# Side-chain replacements in a minibinder against a lipoyl-binding domain

The target is a lipoyl-binding domain-containing protein from Lactobacillaceae.

Target sequence: MNEATYFWTKEIDGKTRVGLTKAGQDELGSIKFANLPSVGDQVTAGKTLMSVEAEKAVSDIDSPVSGKIVAVNPQLDNDFDALNGEAEADAWLVDVQPA

Starting minibinder: SREERVERVFERHKEKLKATKYYEIYLKFKERLKEEGYEASFFYVLMEVAKEEGVPKVERKAMYNLFLPMAKEHMEALQ

Backbone model:
């Protein structure tokens, strides 16, 4: 399986939404904290998108896409439970404006 | 013991953090983590202490990188 197994992407109004699949959630384990990029940041495919503290490890997670961050899931400021839940749509991370 | 291993992690990072403006946060975080239990989320507890001390969000993102090596060592100490 490739990196796309960890992330899903969805096109929304010319932007790419990036979220965690269930396989990505299972690989990382129970997520306790996530350090996400800020709106305005540039991300590059194959380079770090975010860092995660899970139950057993702190991991850097590479971005599946390149572009400028135009939105970050606001729920993830105060509550990371969405990254551990059944609804993959709720586990969205960022919206990226492609170059 | 686990407590001794955790204390050694904090001691190894003490001088580095003492040289930063985050030393008071480091001290409060150490006590808070002991109160919450060493298995509590390292970064959740750290960022709660930072928020209480009035650290702005952009600065808390920089704190993440500063404390990251310590967090990794802390998780190893819990083994």
């Amino acid at each position: 399986m490739n990196e796309a197994t960890y992330f899903w992407t969805k096109e929304i109004d010319g932007k790419t939404r990036v979220g965690l699949t269930k396989a990505g959630q299972d690989e990382l384990g129970s997520i306790k904290f996530a350090n996400l990029p800020s709106v305005g940041d540039q991300v590059t495919a194959g380079k770090t998108l975010m860092s995660v503290e899970a139950e057993k490890a702190v991991s850097d997670i590479d971005s599946p896409v390149s572009g400028k961050i135009v939105a970050v899931n606001p729920q993830l400021d105060n509550d990371f439970d969405a990254l551990n839940g059944e609804a993959e749509a709720d586990a969205w991370l960022v919206d990226v404006q492609p170059a | 013991s686990r407590e001794e291993r955790v204390e050694r992690v904090f001691e190894r990072h003490k001088e580095k953090l003492k040289a930063t403006k985050y030393y008071e946060i480091y001290l409060k975080f150490k006590e808070r983590l002991k109160e919450e239990g060493y298995e509590a989320s390292f970064f959740y507890v750290l960022m709660e202490v930072a928020k209480e001390e009035g650290v702005p969000k952009v600065e808390r993102k920089a704190m993440y990188n500063l404390f990251l090596p310590m967090a990794k060592e802390h998780m190893e100490a819990l083994q």

All structures and outcomes here come from computational prediction, not from experiment.

## F to L at position 42

The starting minibinder serves as the first working design. Its F42, in helix 3, makes a backbone hydrogen bond to target E53. The mutant with L here comes out behind in the prediction and is set aside.

L42 keeps the bond and also packs against E53. Binder E39 gains a backbone hydrogen bond to target K32, and binder K72 a salt bridge with target D60. These gains do not explain the setback; the ring may help to support the binder's own fold.

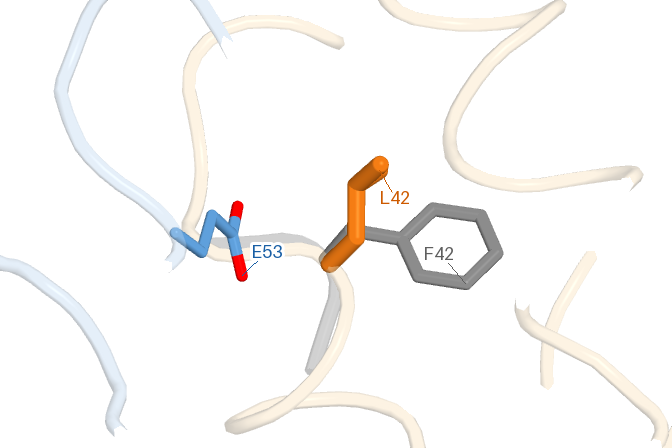
F to L at position 42 beside target E53, with the old side chain in gray, the new one in orange and the target in blue. Only one of the repeated predictions is pictured each time, with dashes for its possible hydrogen bonds; the text counts only contacts that most of the models share.

## Y to W at position 44

Binder Y44, also in helix 3, only grazes target F33 and E53. Replacement by W leaves the ranking about level and is not adopted.

The indole packs against target N78 and hydrogen-bonds to its backbone. Binder E48 also bonds to N78, while binder K72 loses its contact with target V58. The gains and the loss may offset each other.

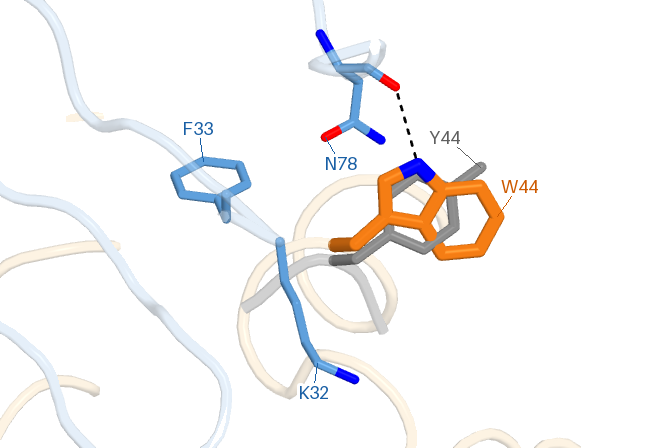
Y to W at position 44, with target K32, F33 and N78.

## M to R at position 47

Binder M47, in helix 3, rests against the ring of target F33. Replacement by R is predicted to stabilize the complex, and this mutant becomes the working design.

R47 still lies against F33, as its long, partly aliphatic side chain allows. Binder E39 gains a backbone hydrogen bond to target K32, binder N65 bonds to target N35, and binder L68 takes over from Y64 in touching target S51. The benefit may come from this resettling, or from placing a positive charge near an acidic target.

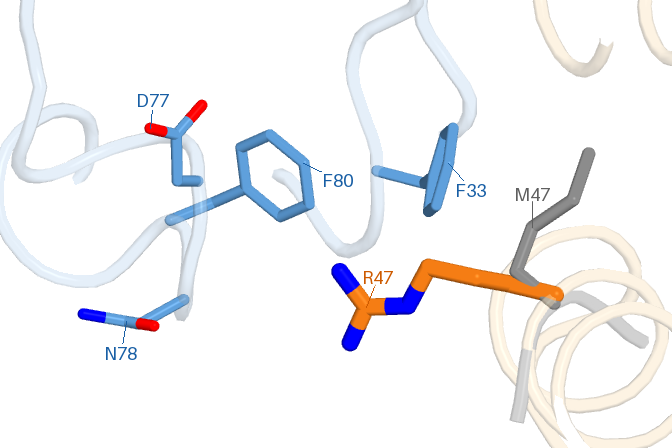
M to R at position 47, with target F33, D77, N78 and F80.

## M to F at position 75

In helix 4, binder M75 lies across target K56, A57 and V58. With F in its place, the mutant ranks better and is carried forward.

F75 covers the same residues. Binder K61 adds a backbone hydrogen bond to target N35, and the bond from binder E39 to target K32 disappears. A flat, rigid ring probably covers this stretch more effectively than flexible methionine does.

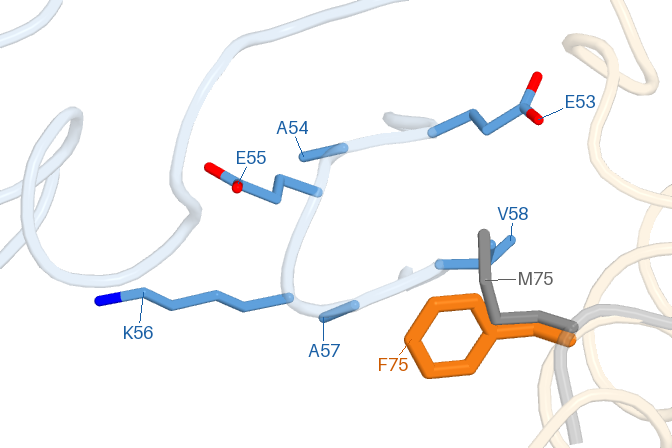
M to F at position 75, with the target segment from E53 to V58.

## Y to L at position 44 and N to K at position 65

Binder Y44 is at the margin of target F33 and E53, while binder N65, in helix 4, hydrogen-bonds to target N35. The double mutant comes out ahead in the prediction, so both replacements enter the working design.

L44 packs against F33, which binder R47 now leaves, and K65 only brushes N35. Leucine is a natural partner for an aromatic face, and lysine adds positive charge, but the gain cannot be assigned to either alone.

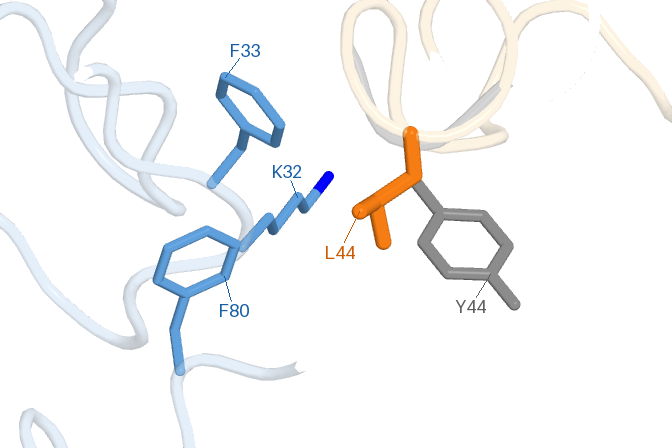
Y to L at position 44, with target K32, F33 and F80.

## Y to F at position 64

Binder Y64, in helix 4, sits against target F33 and N35. Removing its hydroxyl by replacement with F is predicted to be tolerated, with no clear gain, and Y stays.

F64 retains both contacts, although binder F75 loses a contact it has been making with target E55. The hydroxyl appears dispensable in this setting.

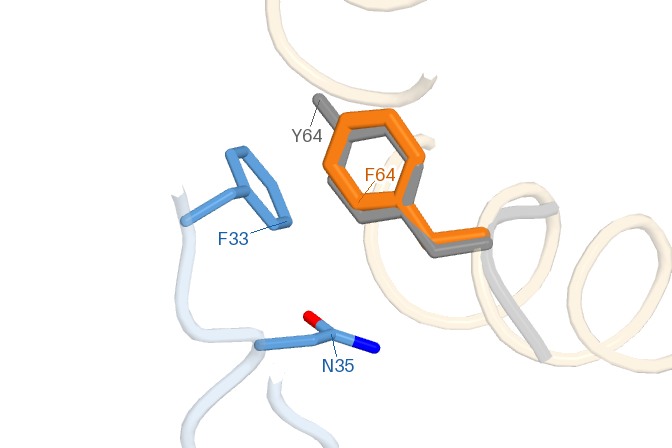
Y to F at position 64, with target F33 and N35.

## F to Y at position 43 and F to R at position 75

Binder F43, in helix 3, packs against target F33 and E53 and makes a backbone hydrogen bond to E53. Binder F75 spans target E55 through V58. Together, the replacements are predicted to be damaging, and neither is kept.

Y43 preserves the contacts of F43. R75 packs only against A57 and brings its charge close to target K32, while binder A71 picks up target V58. Lost coverage and repulsion make R75 the likelier cause, though it is not tested alone.

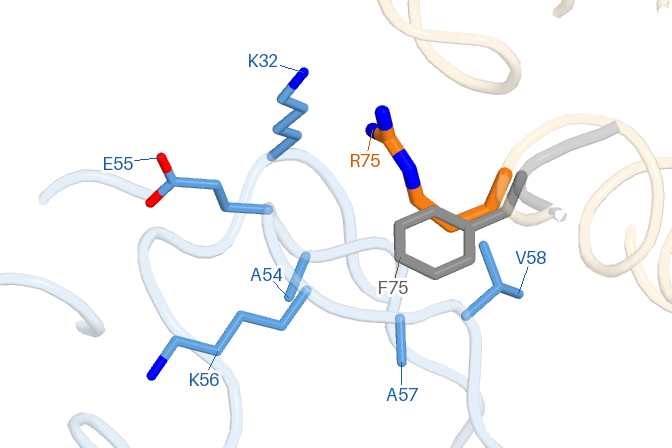
F to R at position 75, with target K32 and A54 through V58.

## V to T at position 58

Binder V58, in helix 4, makes only glancing contact with target S38. The T mutant ranks about the same, leaving the working design unchanged.

T58 has no persistent contact with the target, and binder K61 gains packing against target P37. Position 58 seems too peripheral for this small change in polarity to matter.

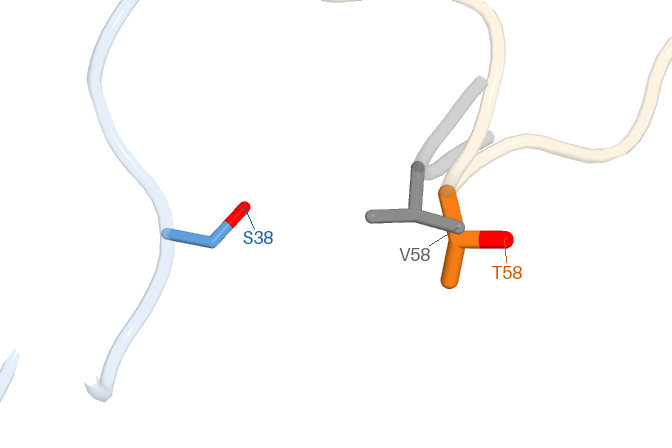
V to T at binder position 58, with target S38.

## R to K at position 47 and F to Y at position 75

In the working design, binder R47 now hydrogen-bonds to the backbone of target N78, and binder F75 covers target E55 through V58. This mutant falls far behind in the prediction and is discarded.

K47 merely skirts target D77 and N78. Y75 still packs against K56, A57 and V58, and trades E55 for packing and a hydrogen bond with target E53. Lysine preserves the charge but lacks arginine's reach and its spread of hydrogen-bond donors, so the lost N78 bond is a plausible cause. This pair alone cannot rule out a cost from Y75.

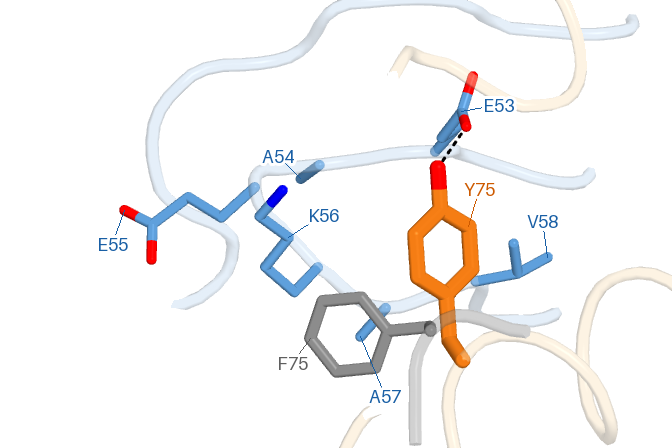
F to Y at position 75, with target E53 through V58.

## K to W at position 61

Binder K61, in helix 4, makes a backbone hydrogen bond with target N35 and also bonds to the backbone of target L36. Replacement by W is predicted to destabilize the complex, so K remains.

W61 keeps the N35 bond and packs against that residue, but the L36 bond is gone. A slender donor probably suits this exposed stretch of backbone better than a bulky ring.

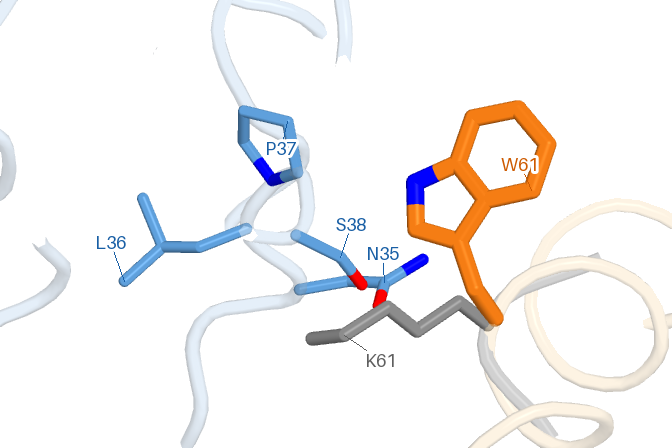
K to W at position 61, with target N35, L36, P37 and S38.

## L to K at position 44

Binder L44 leans on target F33. Changing it to K makes little difference to the prediction, and L is retained.

K44 only brushes target K32, F33 and E53. Binder R47 returns to F33, and binder F75 loses target E55. R47 may be compensating for the missing leucine; in any case, a hydrophobic residue at 44 does not appear essential.

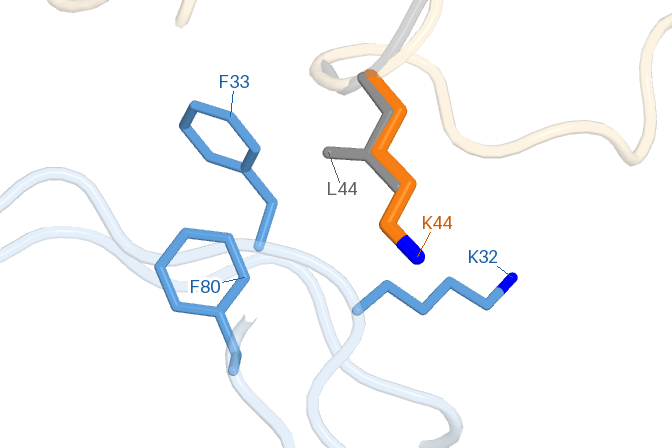
L to K at position 44, with target K32, F33 and F80.

## Y to Q at position 64

The ring of binder Y64 touches both target F33 and N35. The Q mutant ranks worse and is dropped.

Q64 reaches F33 but no longer packs against N35, and binder R47 gains contact with F33. Since F is tolerated here and Q is not, the useful feature is probably a broad ring that spans both target residues.

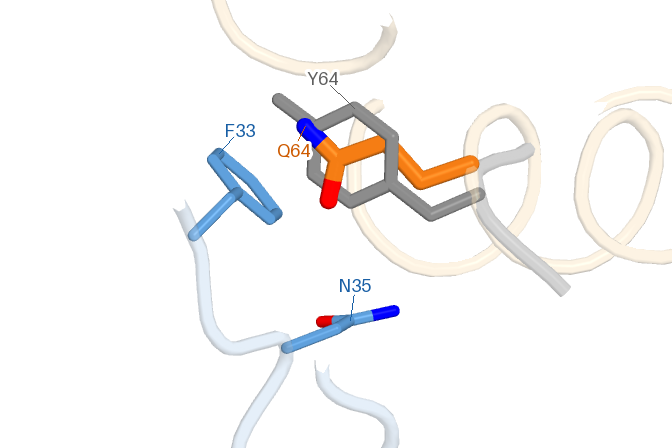
Y to Q at position 64, with target F33 and N35.

## K to M at position 65 and F to L at position 75

Binder K65 is only loosely in touch with target N35, whereas binder F75 lies along target E55 through V58. The prediction places this double mutant behind the working design, which stands.

M65 grazes target N35, S51 and D60. L75 holds A57 and V58 but gives up E55 and K56. The smaller footprint suggests that hydrophobicity alone is not enough at 75, although losing the charge at 65 may also contribute.

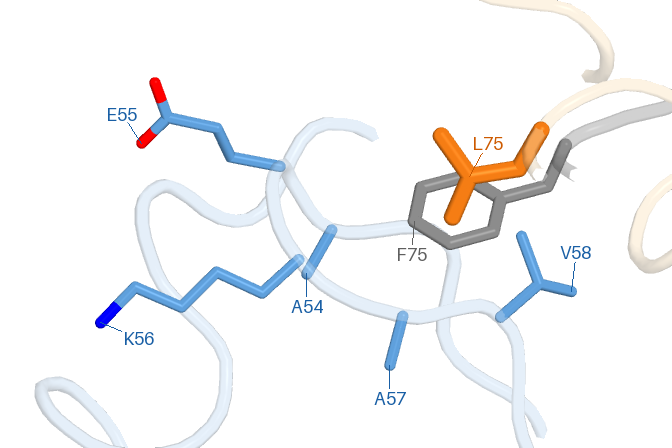
F to L at position 75, with target A54 through V58.

## A to P at position 40

Binder A40, in the loop before helix 3, makes slight contact with target E53. Proline is predicted to be neutral here and is not carried forward.

P40 forms no lasting contact with the target. The loop apparently accepts the restricted backbone without gaining from it.

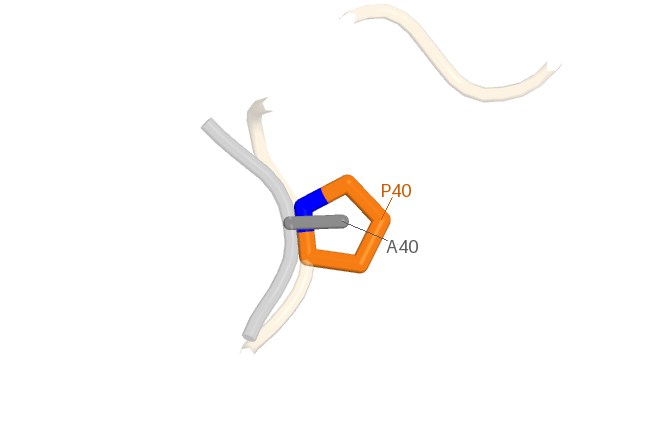
A to P at position 40, with no target residue near enough to be drawn.

## F to N at position 43 and F to Y at position 75

Binder F43 packs against target F33 and E53, with a backbone hydrogen bond to E53, and binder F75 covers target E55 through V58. The double mutant ranks about level with the working design and does not replace it.

N43 keeps the F33 contact and the backbone bond, and exchanges packing on E53 for another hydrogen bond to it. Y75 packs against K56, A57 and V58 and bonds to the backbone of E55 and K56. Binder S41 loses its packing on target K32, and binder L44 its packing on F33. New polar contacts may balance these losses. That Y75 is tolerated here points toward K47 as the main liability in the earlier pair.

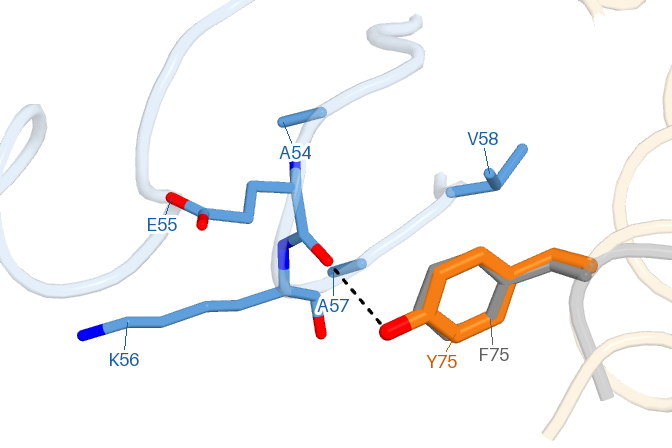
F to Y at position 75, with target A54 through V58.

## F to W at position 42 and R to M at position 47

Binder F42 makes its backbone hydrogen bond to target E53, and binder R47 bonds to the backbone of target N78. The combined replacements are predicted to be strongly damaging, and both are rejected.

W42 keeps the E53 bond. M47 packs against target F33 but cannot supply the N78 bond. Binder K61 loses its bond to target N35, binder Y64 displaces L68 at target S51, and binder E39 regains its backbone bond to target K32. This largely reverses the shifts seen on introducing R47 and F75. Losing arginine probably contributes, but W42 may share the cost, since L at 42 is also unfavorable.

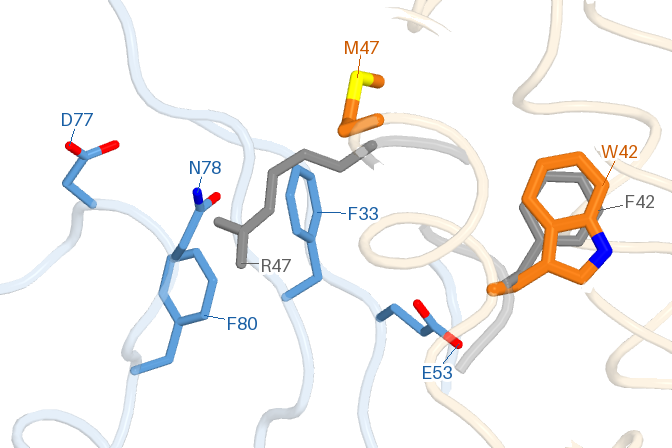
R to M at position 47 and F to W at position 42, with target F33, E53, D77, N78 and F80.

## K to E at position 57

Binder K57, in helix 4, forms a salt bridge with target D77. The charge reversal is predicted to be tolerated, though it brings no advantage and is not kept.

E57 places a negative charge near D77, so the contacts alone would suggest a penalty. The pair may be exposed enough for water to screen both attraction and repulsion.

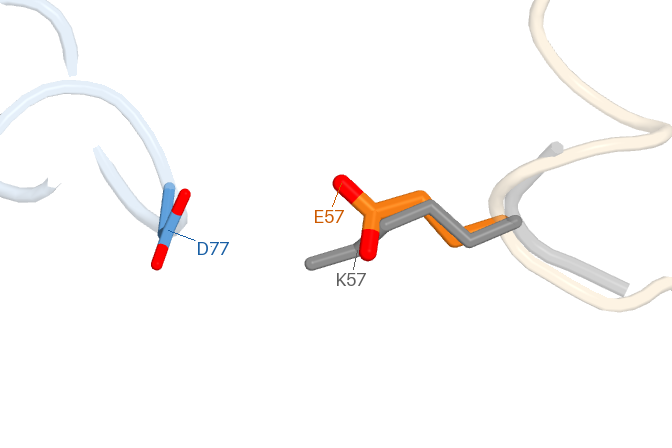
K to E at position 57, with target D77.

## F to H at position 75

Binder F75 rests on target E55, K56, A57 and V58. With H instead, the ranking is essentially unchanged, and the working design keeps F.

H75 packs against K56, A57 and V58, losing only E55. Its smaller, more polar ring seems sufficient, which supports a preference for a flat aromatic shape here.

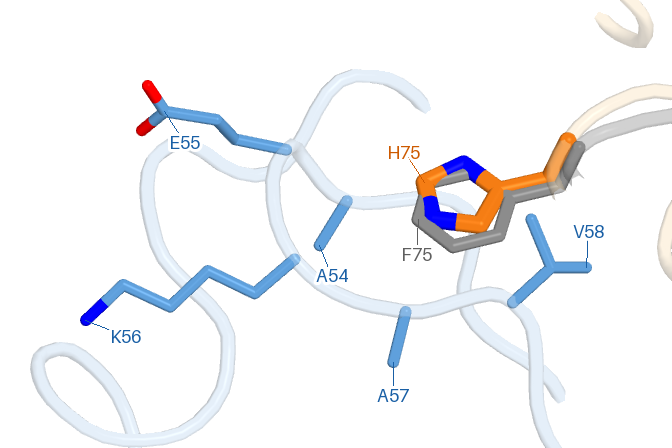
F to H at position 75, with target A54 through V58.

## The resulting design

The best design carries Y to L at position 44, M to R at position 47, N to K at position 65 and M to F at position 75. It ranks far better than the start, and its interface is predicted with confidence.

Final minibinder: SREERVERVFERHKEKLKATKYYEIYLKFKERLKEEGYEASFFLVLREVAKEEGVPKVERKAMYKLFLPMAKEHFEALQ

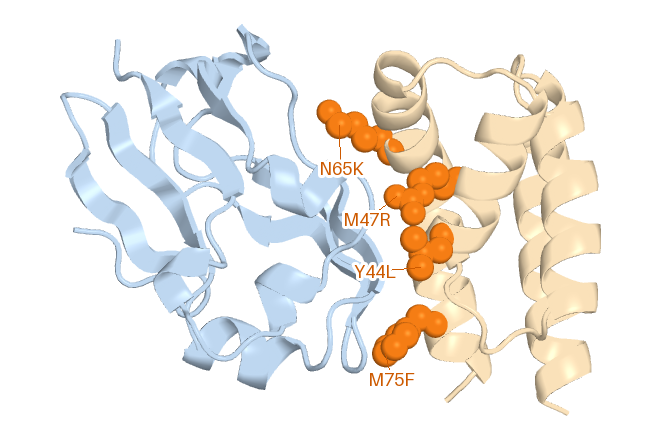
The whole final complex, with the target in pale blue, the binder in pale orange and the side chains that differ from the start as orange spheres.

## What the predictions favor against this target

The modelled interface rests on binder helices 3 and 4. At the start of helix 3, binder S41 and the backbones of F42 and F43 hydrogen-bond to target E53. Binder F43, L44 and Y64 gather around target F33, while binder L68 and K72 touch target S51 and V58.

The predictions favor arginine at binder position 47, within reach of the target N78 backbone, and lysine at 61, bonding to the target L36 backbone. They favor aromatic rings at 64, where Y or F spans target F33 and N35, and at 75, where F covers target E55 through V58. H also serves at 75, as does Y when paired with N43. F is the best supported residue at 42, for reasons the contacts leave open. L44 and K65 are favored as a pair, although 44 also accepts K. Positions 40, 57 and 58 tolerate the replacements tried.

The replacements to avoid are L at 42, W at 61 and Q at 64. Evidence from double mutants also argues, less directly, against giving up R47, placing W at 42, or exchanging the ring at 75 for leucine or for an arginine that approaches target K32.